Mutating an Antibody Fv Against a Neisseria Phage Protein

The target was a phage protein from Neisseria, or possibly one domain of it. Its sequence was: MKINTNFDRSFLDALLYLKDNIENNFDANIISYISMKILNKYSSNFNEESRDIIMNLIAMDMGEEFKLSKDECLNLTKNLFDIVNKDD

The starting antibody Fv, numbered here sequentially along each chain, was: VH: EVQLLESGGGVVQPGGSLRLSCAASGFSIRYKFFNWVRQAPGRGLEWVSAIRGFVSRTYYADSVKGRFTISRDNSKNTLYLQMNSLRAEDTAVYYCAKDTLFHRGGFARFHFAYWGQGTLVTVSS VL: DIVMTQSPLSLPVTPGEPASISCRSSQSLLDKNGLQLLDWYLQKPGQSPQLLIYLASRRFSGVPDRFSGSGSGTDFTLKISRVEAEDVGVYYCMQSLDLPYTFGQGTRLEIK

Computed backbone of the complex, before any changes:
Amino acid sequence: MKINTNFDRSFLDALLYLKDNIENNFDANIISYISMKILNKYSSNFNEESRDIIMNLIAMDMGEEFKLSKDECLNLTKNLFDIVNKDD
Amino acid sequence: EVQLLESGGGVVQPGGSLRLSCAASGFSIRYKFFNWVRQAPGRGLEWVSAIRGFVSRTYYADSVKGRFTISRDNSKNTLYLQMNSLRAEDTAVYYCAKDTLFHRGGFARFHFAYWGQGTLVTVSS
Amino acid sequence: DIVMTQSPLSLPVTPGEPASISCRSSQSLLDKNGLQLLDWYLQKPGQSPQLLIYLASRRFSGVPDRFSGSGSGTDFTLKISRVEAEDVGVYYCMQSLDLPYTFGQGTRLEIK
């Protein structure tokens, strides 16, 4: 086994932190900021689809046409977790 | 390779309807942002409508609101523009354009990096 | 709606000479993060528009370094340091700060 690393758990913990803020601290600027920090730190963990997903969350603070509802953000996060779990 | 191909243009009488298609290849439209932009003959560019591949929210220029409907079918990797109650001033080449998010220094920004070849709509008596 | 005004509308240029195109917006294009939300597009004869410059000053991938953008707030400039025959076409600025996104009228660059 070569995957049990702090790196993998750290990425999962970051995604759980994002999900918690969507559920309990929902604000477009906060969610965009957290999402951006995750992509910057864990860029190698993203594939094309997961990058597309996180970019939608990053874009939330760019104007009214880019805002997402809490439910839409939770759906994106669910899809992101599905991708991460499938790769594992 | 990213490609967008519009189709469905033609000649139609005022009050008529057309549906434009924008077939995407080389990438999935799911989660992406798309716009329709039009250009009347000999005129400049005018933004018409926007859609996201993930959610159903849509946006329209005032000149087309209530008459045009943008949509997508992710299974066909295709975007649509349903145009109803067409007027002479809707005569134009219609382009679909894909937004590309730029990310620098912790900020994201959209710009129209990829355009289709366009399809001509002519509304005349 | 944000009005975008370009000048000149017609720009004949001798090959090898510089060219400059002005774009003015009816309100500041500075967003809350300090970004200037202005793009430049080129539409060559018979072609679709292509992106040249984004965020007022960033060259898009594959765009030659003879193209440069500058400006802030309401006043923006596209410069071509040495015009080549392939640069012929109509140049448009566009703002993406607010819906509806709006374009300038276009500047037609021609070789004289």

The site was largely helical, with acidic target residues such as D52, D61, E65 and E72 alongside hydrophobic M55, M62, F66 and L76. All structures and binding outcomes were estimated by computation, and none was measured.

The first design combined heavy-chain Y31->H and G106->D. Per the model, these mutations probably impaired recognition severely. Y31 had lain against target E49, D52, I53 and L76 and hydrogen-bonded to N79. The smaller histidine kept D52, I53 and a backbone hydrogen bond to N56 but lost the rest, while D106 found no lasting partner. The lost reach of the tyrosine was a plausible cause, and the starting design was kept.

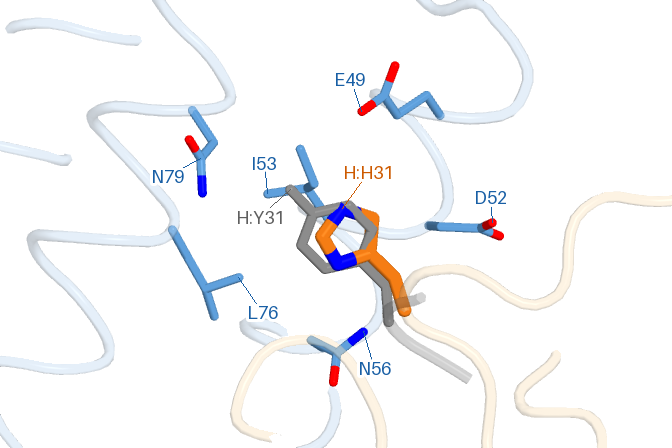
Heavy-chain Y31->H near target I53, L76 and N79, with the old side chain gray, the new one orange and target residues blue. Only one of the repeated predictions is pictured each time, with dashes for its possible hydrogen bonds; only those that persist from model to model count as bonds in the text.

With heavy-chain R52->N and L101->W, the binder was predicted to grip the target better. R52 had hydrogen-bonded to target N56 and the F66 backbone, whereas the shorter asparagine bonded to the E65 backbone. W101 stayed against target M55 but gave up M62, and heavy-chain R30 gained a salt bridge to target E49. The contacts did not reveal which mutation helped. Both were carried forward in the best design so far.

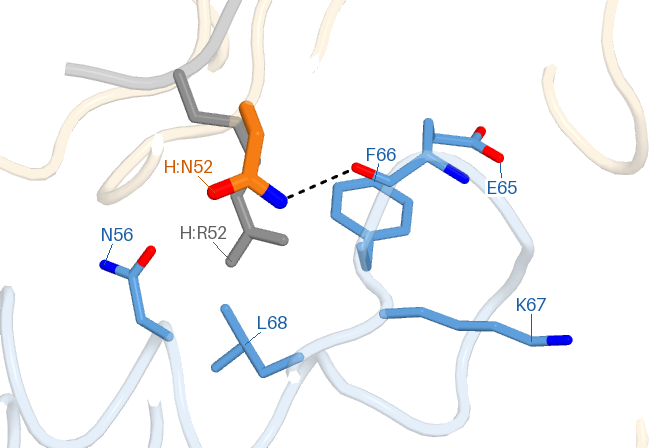
Heavy-chain R52->N beside target N56, E65 and F66.

For the variant with heavy-chain R109->Y and F110->Y and light-chain K32->Q and Y101->N, predicted affinity declined sharply. The model could not place it reliably, leaving only the old contacts as evidence. Light-chain K32 had formed a salt bridge with target D61, which neutral glutamine could not, and light-chain Y101 had bonded to target E65, perhaps beyond an asparagine's reach.

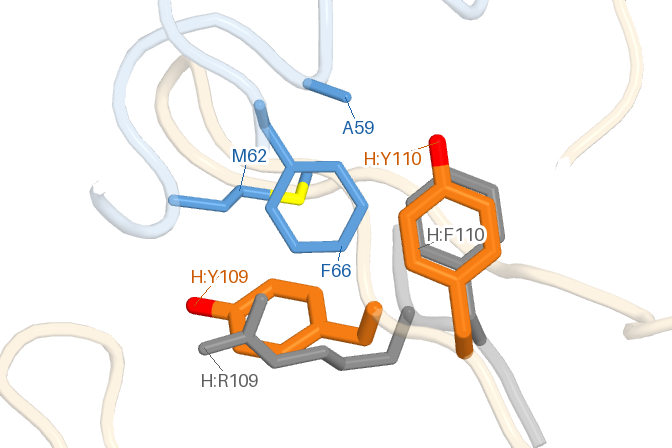
Heavy-chain F110->Y and R109->Y near target A59, M62 and F66, laid onto the earlier design's pose.

Heavy-chain R57->V and G105->V probably weakened recognition greatly, according to the model. R57 had made a salt bridge with target E72 and a hydrogen bond to the K67 backbone, and short, nonpolar valine made neither. V105 also lost the glycine's backbone bond to target N40, perhaps because a branched side chain strained the loop. Either loss could have mattered.

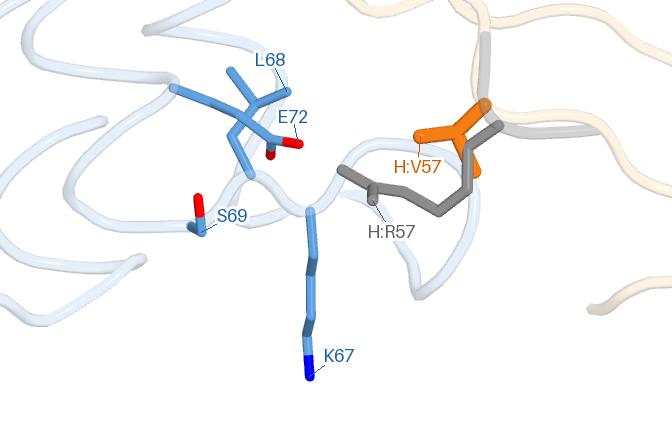
Heavy-chain R57->V beside target K67 and E72.

With heavy-chain Y31->D, G105->K, G106->R and A108->F, the computed grip was much worse. No trustworthy arrangement of the complex emerged. Aspartate would have brought a negative charge toward target E49 and D52 while removing the tyrosine ring. The other mutations added bulk to small CDR-H3 residues near target M36 and N40, so both repulsion and crowding were possible.

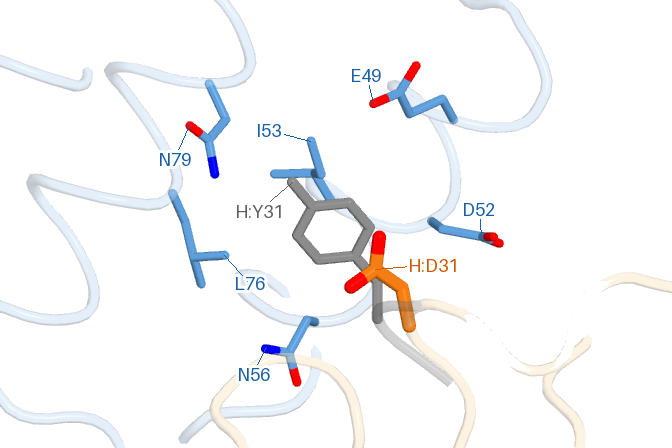
Heavy-chain Y31->D among target E49, D52, I53 and L76.

For the heavy-chain W101->Y, G106->T, F110->Y and F112->I variant, predicted affinity improved. Y101 kept the packing against target M55 and added a hydrogen bond to R51. Y110 covered target M55 and M62 as well as A59 and F66, and neighboring heavy-chain R109 gained a bond to the M62 backbone. T106 only grazed the target, and I112 made no stable contact. The tyrosines seemed the likeliest contributors, suited to a hydrophobic patch with polar edges, though neither was tested alone. All four mutations passed into the best design so far.

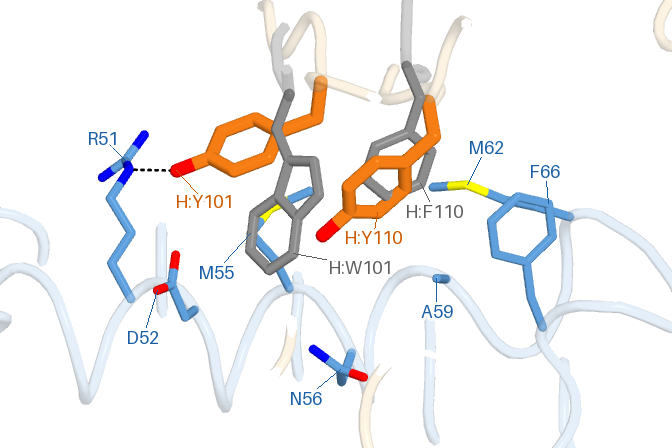
Heavy-chain F110->Y and W101->Y with target R51, M55, A59, M62 and F66.

Per the model, heavy-chain Y31->N and Y110->H with light-chain L99->M and Y101->I probably did great harm to recognition. The binding geometry was too uncertain to interpret. The replaced tyrosines had served separate parts of the target: heavy-chain Y31 at I53 and L76, heavy-chain Y110 at the methionine patch, and light-chain Y101 at E65. Their smaller replacements may have left gaps.

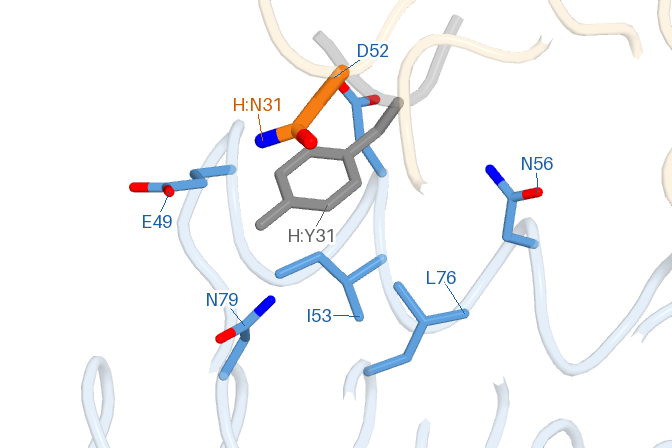
Heavy-chain Y31->N near target I53, L76 and N79.

With heavy-chain F33->W, F54->E, H103->Q and T106->F, the binder was expected to hold the target far less well. Yet W33 gained a hydrogen bond to target N56, Q103 kept the histidine's bond to N40, and F106 reached Y33, M36 and K37. One suspect was E54, which lost contact with target N75 and put a charge against hydrophobic L76, near acidic E72. Heavy-chain R30 and N52 also lost their bonds to the target.

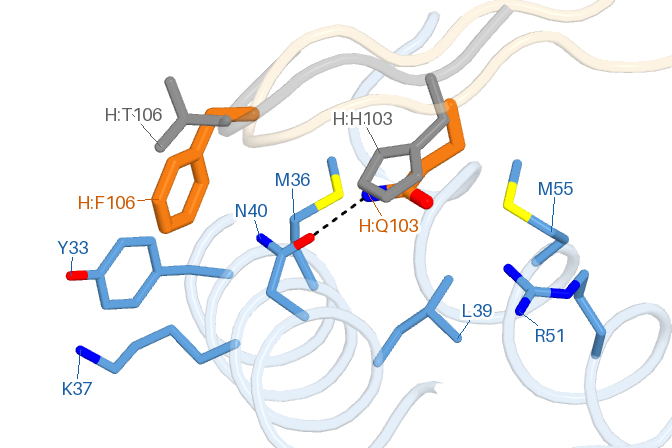
Heavy-chain H103->Q and T106->F beside target Y33, M36, K37 and N40.

For heavy-chain N52->S and F102->Y combined with light-chain K32->S and L99->Y, modelled affinity fell steeply. Heavy-chain S52 dropped the bond to the target E65 backbone, and light-chain S32 dropped the lysine's bonds to target N29 and D61, both presumably too short. Light-chain Y99 still rested on target E65, but light-chain Y101 no longer bonded to it. Heavy-chain position 102 had no regular partner before or after.

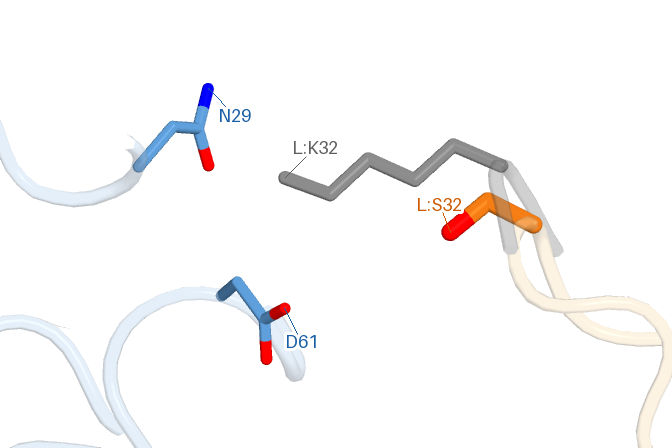
Light-chain K32->S beside target N29 and D61.

The model suggested that heavy-chain H103->Y, G105->E and R109->S with light-chain K32->S impaired recognition. Heavy-chain Y103 added bonds to the target backbone at M36 and N40, and E105 kept its backbone bond to N40. However, heavy-chain S109 lost the bond to target M62, and light-chain S32 again left N29 and D61. The gains apparently did not repay the loss of these long, basic side chains.

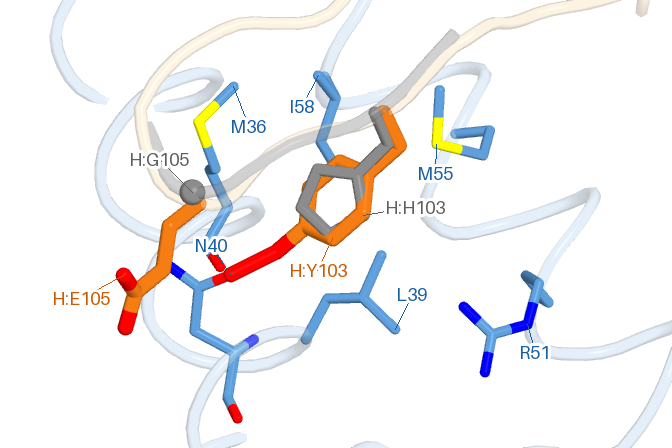
Heavy-chain H103->Y and G105->E near target M36, L39 and N40.

With heavy-chain K32->N and R104->G, the predicted grip was far weaker. The model settled on no dependable complex. K32 had formed a salt bridge with target D52, while R104 had no consistent contact. That pointed toward the lysine, although glycine might have loosened the loop, and both mutations removed positive charge from a binder facing an acidic surface.

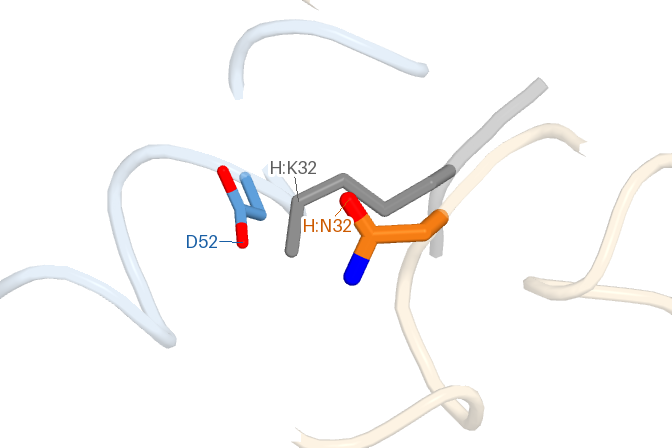
Heavy-chain K32->N beside target D52.

For the heavy-chain R30->V, D99->E, Y101->N and F107->D variant, computed affinity dropped greatly. V30 lost the salt bridge to target E49, and N101 still touched M55 but no longer bonded to R51. E99, like the aspartate, only brushed target F66, and D107 lost a faint contact with M36. The broken polar links and a more negative binder could both have contributed.

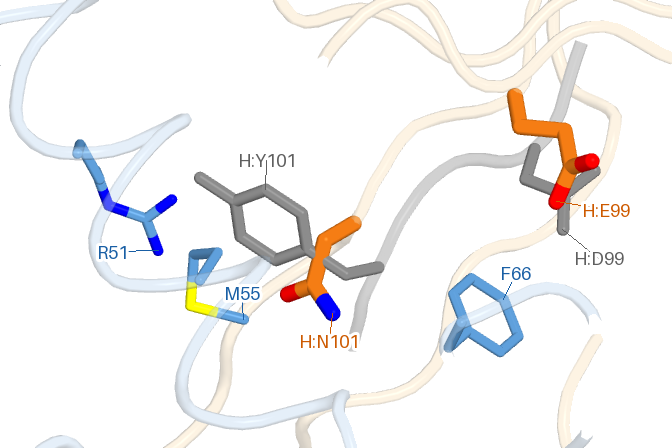
Heavy-chain Y101->N and D99->E near target R51, M55 and F66.

Per the model, heavy-chain H103->L with light-chain K32->D, N33->K and L99->Y probably damaged recognition badly. Heavy-chain L103 preserved packing on target M36 and L39 but could not hydrogen-bond to N40. Light-chain D32 lost target N29 and D61, and light-chain Y99 stayed against E65. Light-chain K33 formed a salt bridge with target D61, but moving the lysine along the loop did not rescue this combination.

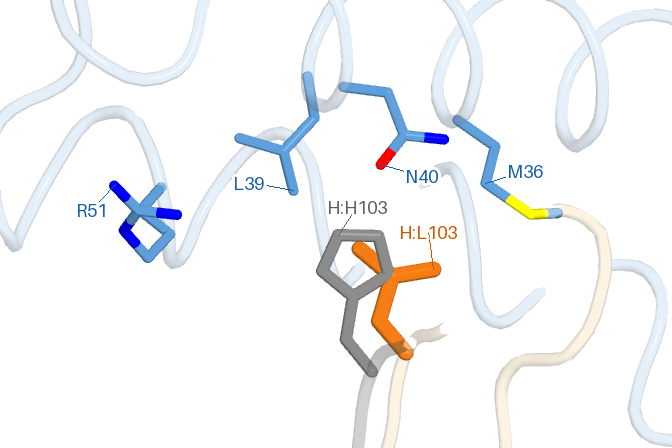
Heavy-chain H103->L beside target M36, L39 and N40.

With heavy-chain R30->K, F54->I and H103->V and light-chain K32->S, the binder was predicted to grip much more weakly. Heavy-chain K30 kept the salt bridge to target E49, and I54 kept L76 while trading N75 for L68 and E72. The clearer losses were at heavy-chain V103, which left target L39 and N40, and light-chain S32, which left N29 and D61. Heavy-chain N52 and V55 also let go of the target.

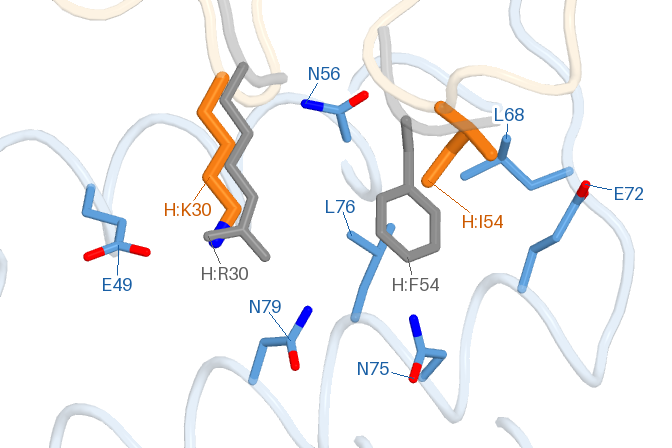
Heavy-chain F54->I and R30->K near target E49, E72, N75 and L76.

For the heavy-chain Y31->F, Y101->E, G105->F and Y110->W variant, expected affinity declined markedly. No convincing binding mode was found. F31 lacked the hydroxyl needed for the bond to target N79, E101 would have set a charge against M55, and the larger rings at 105 and 110 may not have fitted. These effects could not be separated.

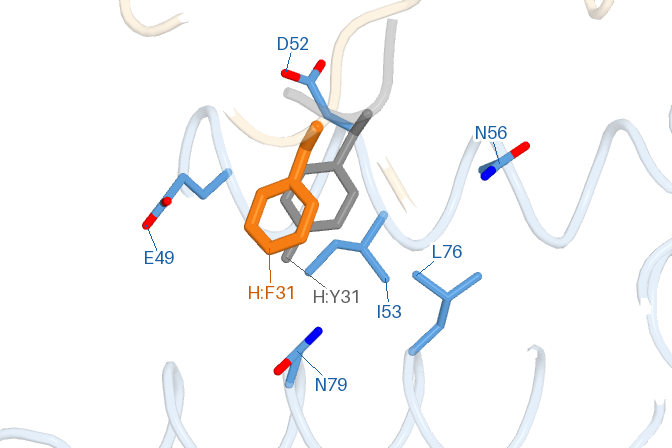
Heavy-chain Y31->F near target I53, L76 and N79.

Heavy-chain V55->A, G105->A, R109->K and Y110->F probably left recognition about intact, the model indicated. A55 kept target E72 but lost L68, and A105 retained the backbone bond to N40. F110 still covered target M55, A59 and F66, while both it and K109 largely gave up M62. Those lost contacts thus seemed dispensable, but the best design so far stayed unchanged.

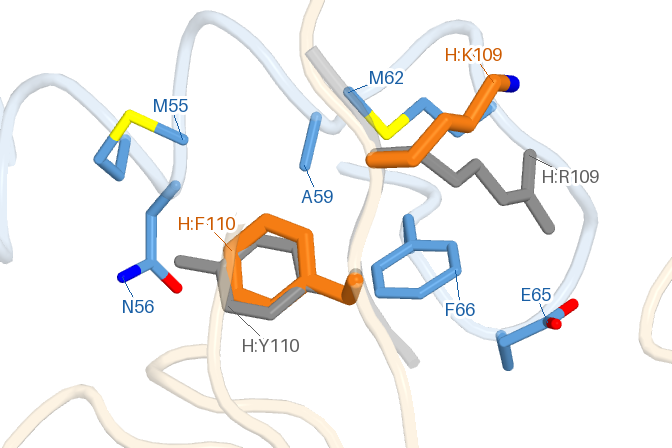
Heavy-chain Y110->F and R109->K beside target M55, A59, M62 and F66.

With heavy-chain Y31->M, R57->L, Y59->I and G105->D, the modelled grip was far poorer. M31 kept most of the tyrosine's packing but lost target E49 and N79. L57 gave up the bonds to target K67 and E72, I59 lost the bond to the E64 backbone, and both merely leaned on E65. D105 kept its backbone bond to target N40. Nonpolar side chains appeared to be poor substitutes along this polar edge.

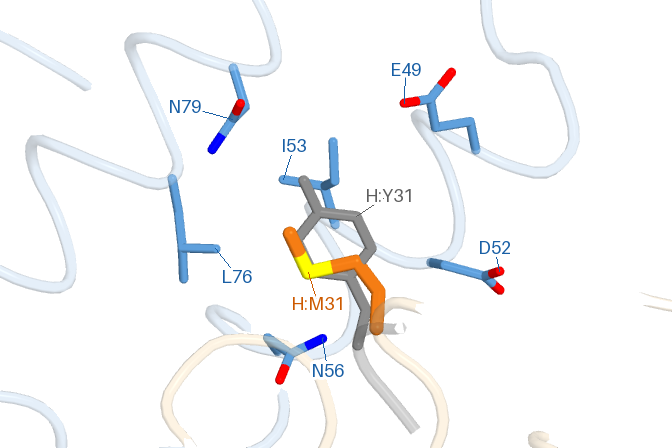
Heavy-chain Y31->M among target E49, I53, L76 and N79.

The best design overall carried heavy-chain R52->N, L101->Y (by way of tryptophan), G106->T, F110->Y and F112->I. It was predicted to bind far better than the start, with a confidently modelled interface. Its sequence was: VH: EVQLLESGGGVVQPGGSLRLSCAASGFSIRYKFFNWVRQAPGRGLEWVSAINGFVSRTYYADSVKGRFTISRDNSKNTLYLQMNSLRAEDTAVYYCAKDTYFHRGTFARYHIAYWGQGTLVTVSS VL: DIVMTQSPLSLPVTPGEPASISCRSSQSLLDKNGLQLLDWYLQKPGQSPQLLIYLASRRFSGVPDRFSGSGSGTDFTLKISRVEAEDVGVYYCMQSLDLPYTFGQGTRLEIK

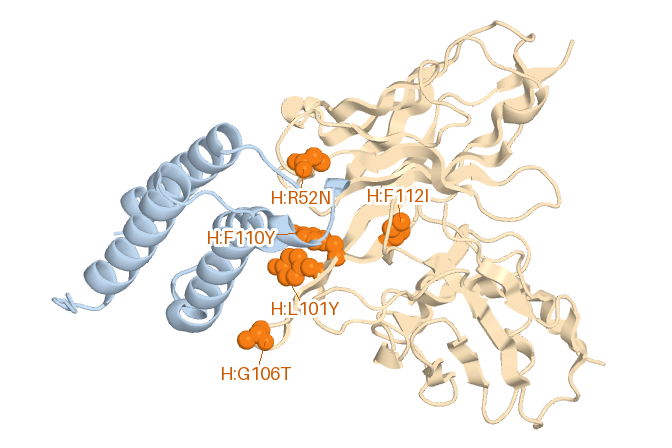
The final complex, with the target pale blue, the binder pale orange and side chains that differ from the start as orange spheres.

Because mutations always came in groups, each preference remained an inference. The predictions favored aromatic residues on the target's hydrophobic surfaces: heavy-chain Y31 on I53 and L76 with its hydroxyl toward N79, F33 on F66, F54 on L76, Y101 between M55 and R51, and tyrosine or phenylalanine at 110 over M55, A59 and F66.

Around this core, they favored long, basic side chains facing the target's acids: heavy-chain R30 at E49, K32 at D52 and R57 at E72, and light-chain K32 at D61. They also favored hydrogen-bonding groups, with heavy-chain H103 at target N40, and heavy-chain N52 and Y59 and light-chain Y101 along target E64 and E65. Heavy-chain position 105 accepted glycine or alanine. The predictions argued against replacing heavy-chain Y31, removing the charges that met these acids, adding acidic residues, or trading hydrogen bonds for nonpolar packing.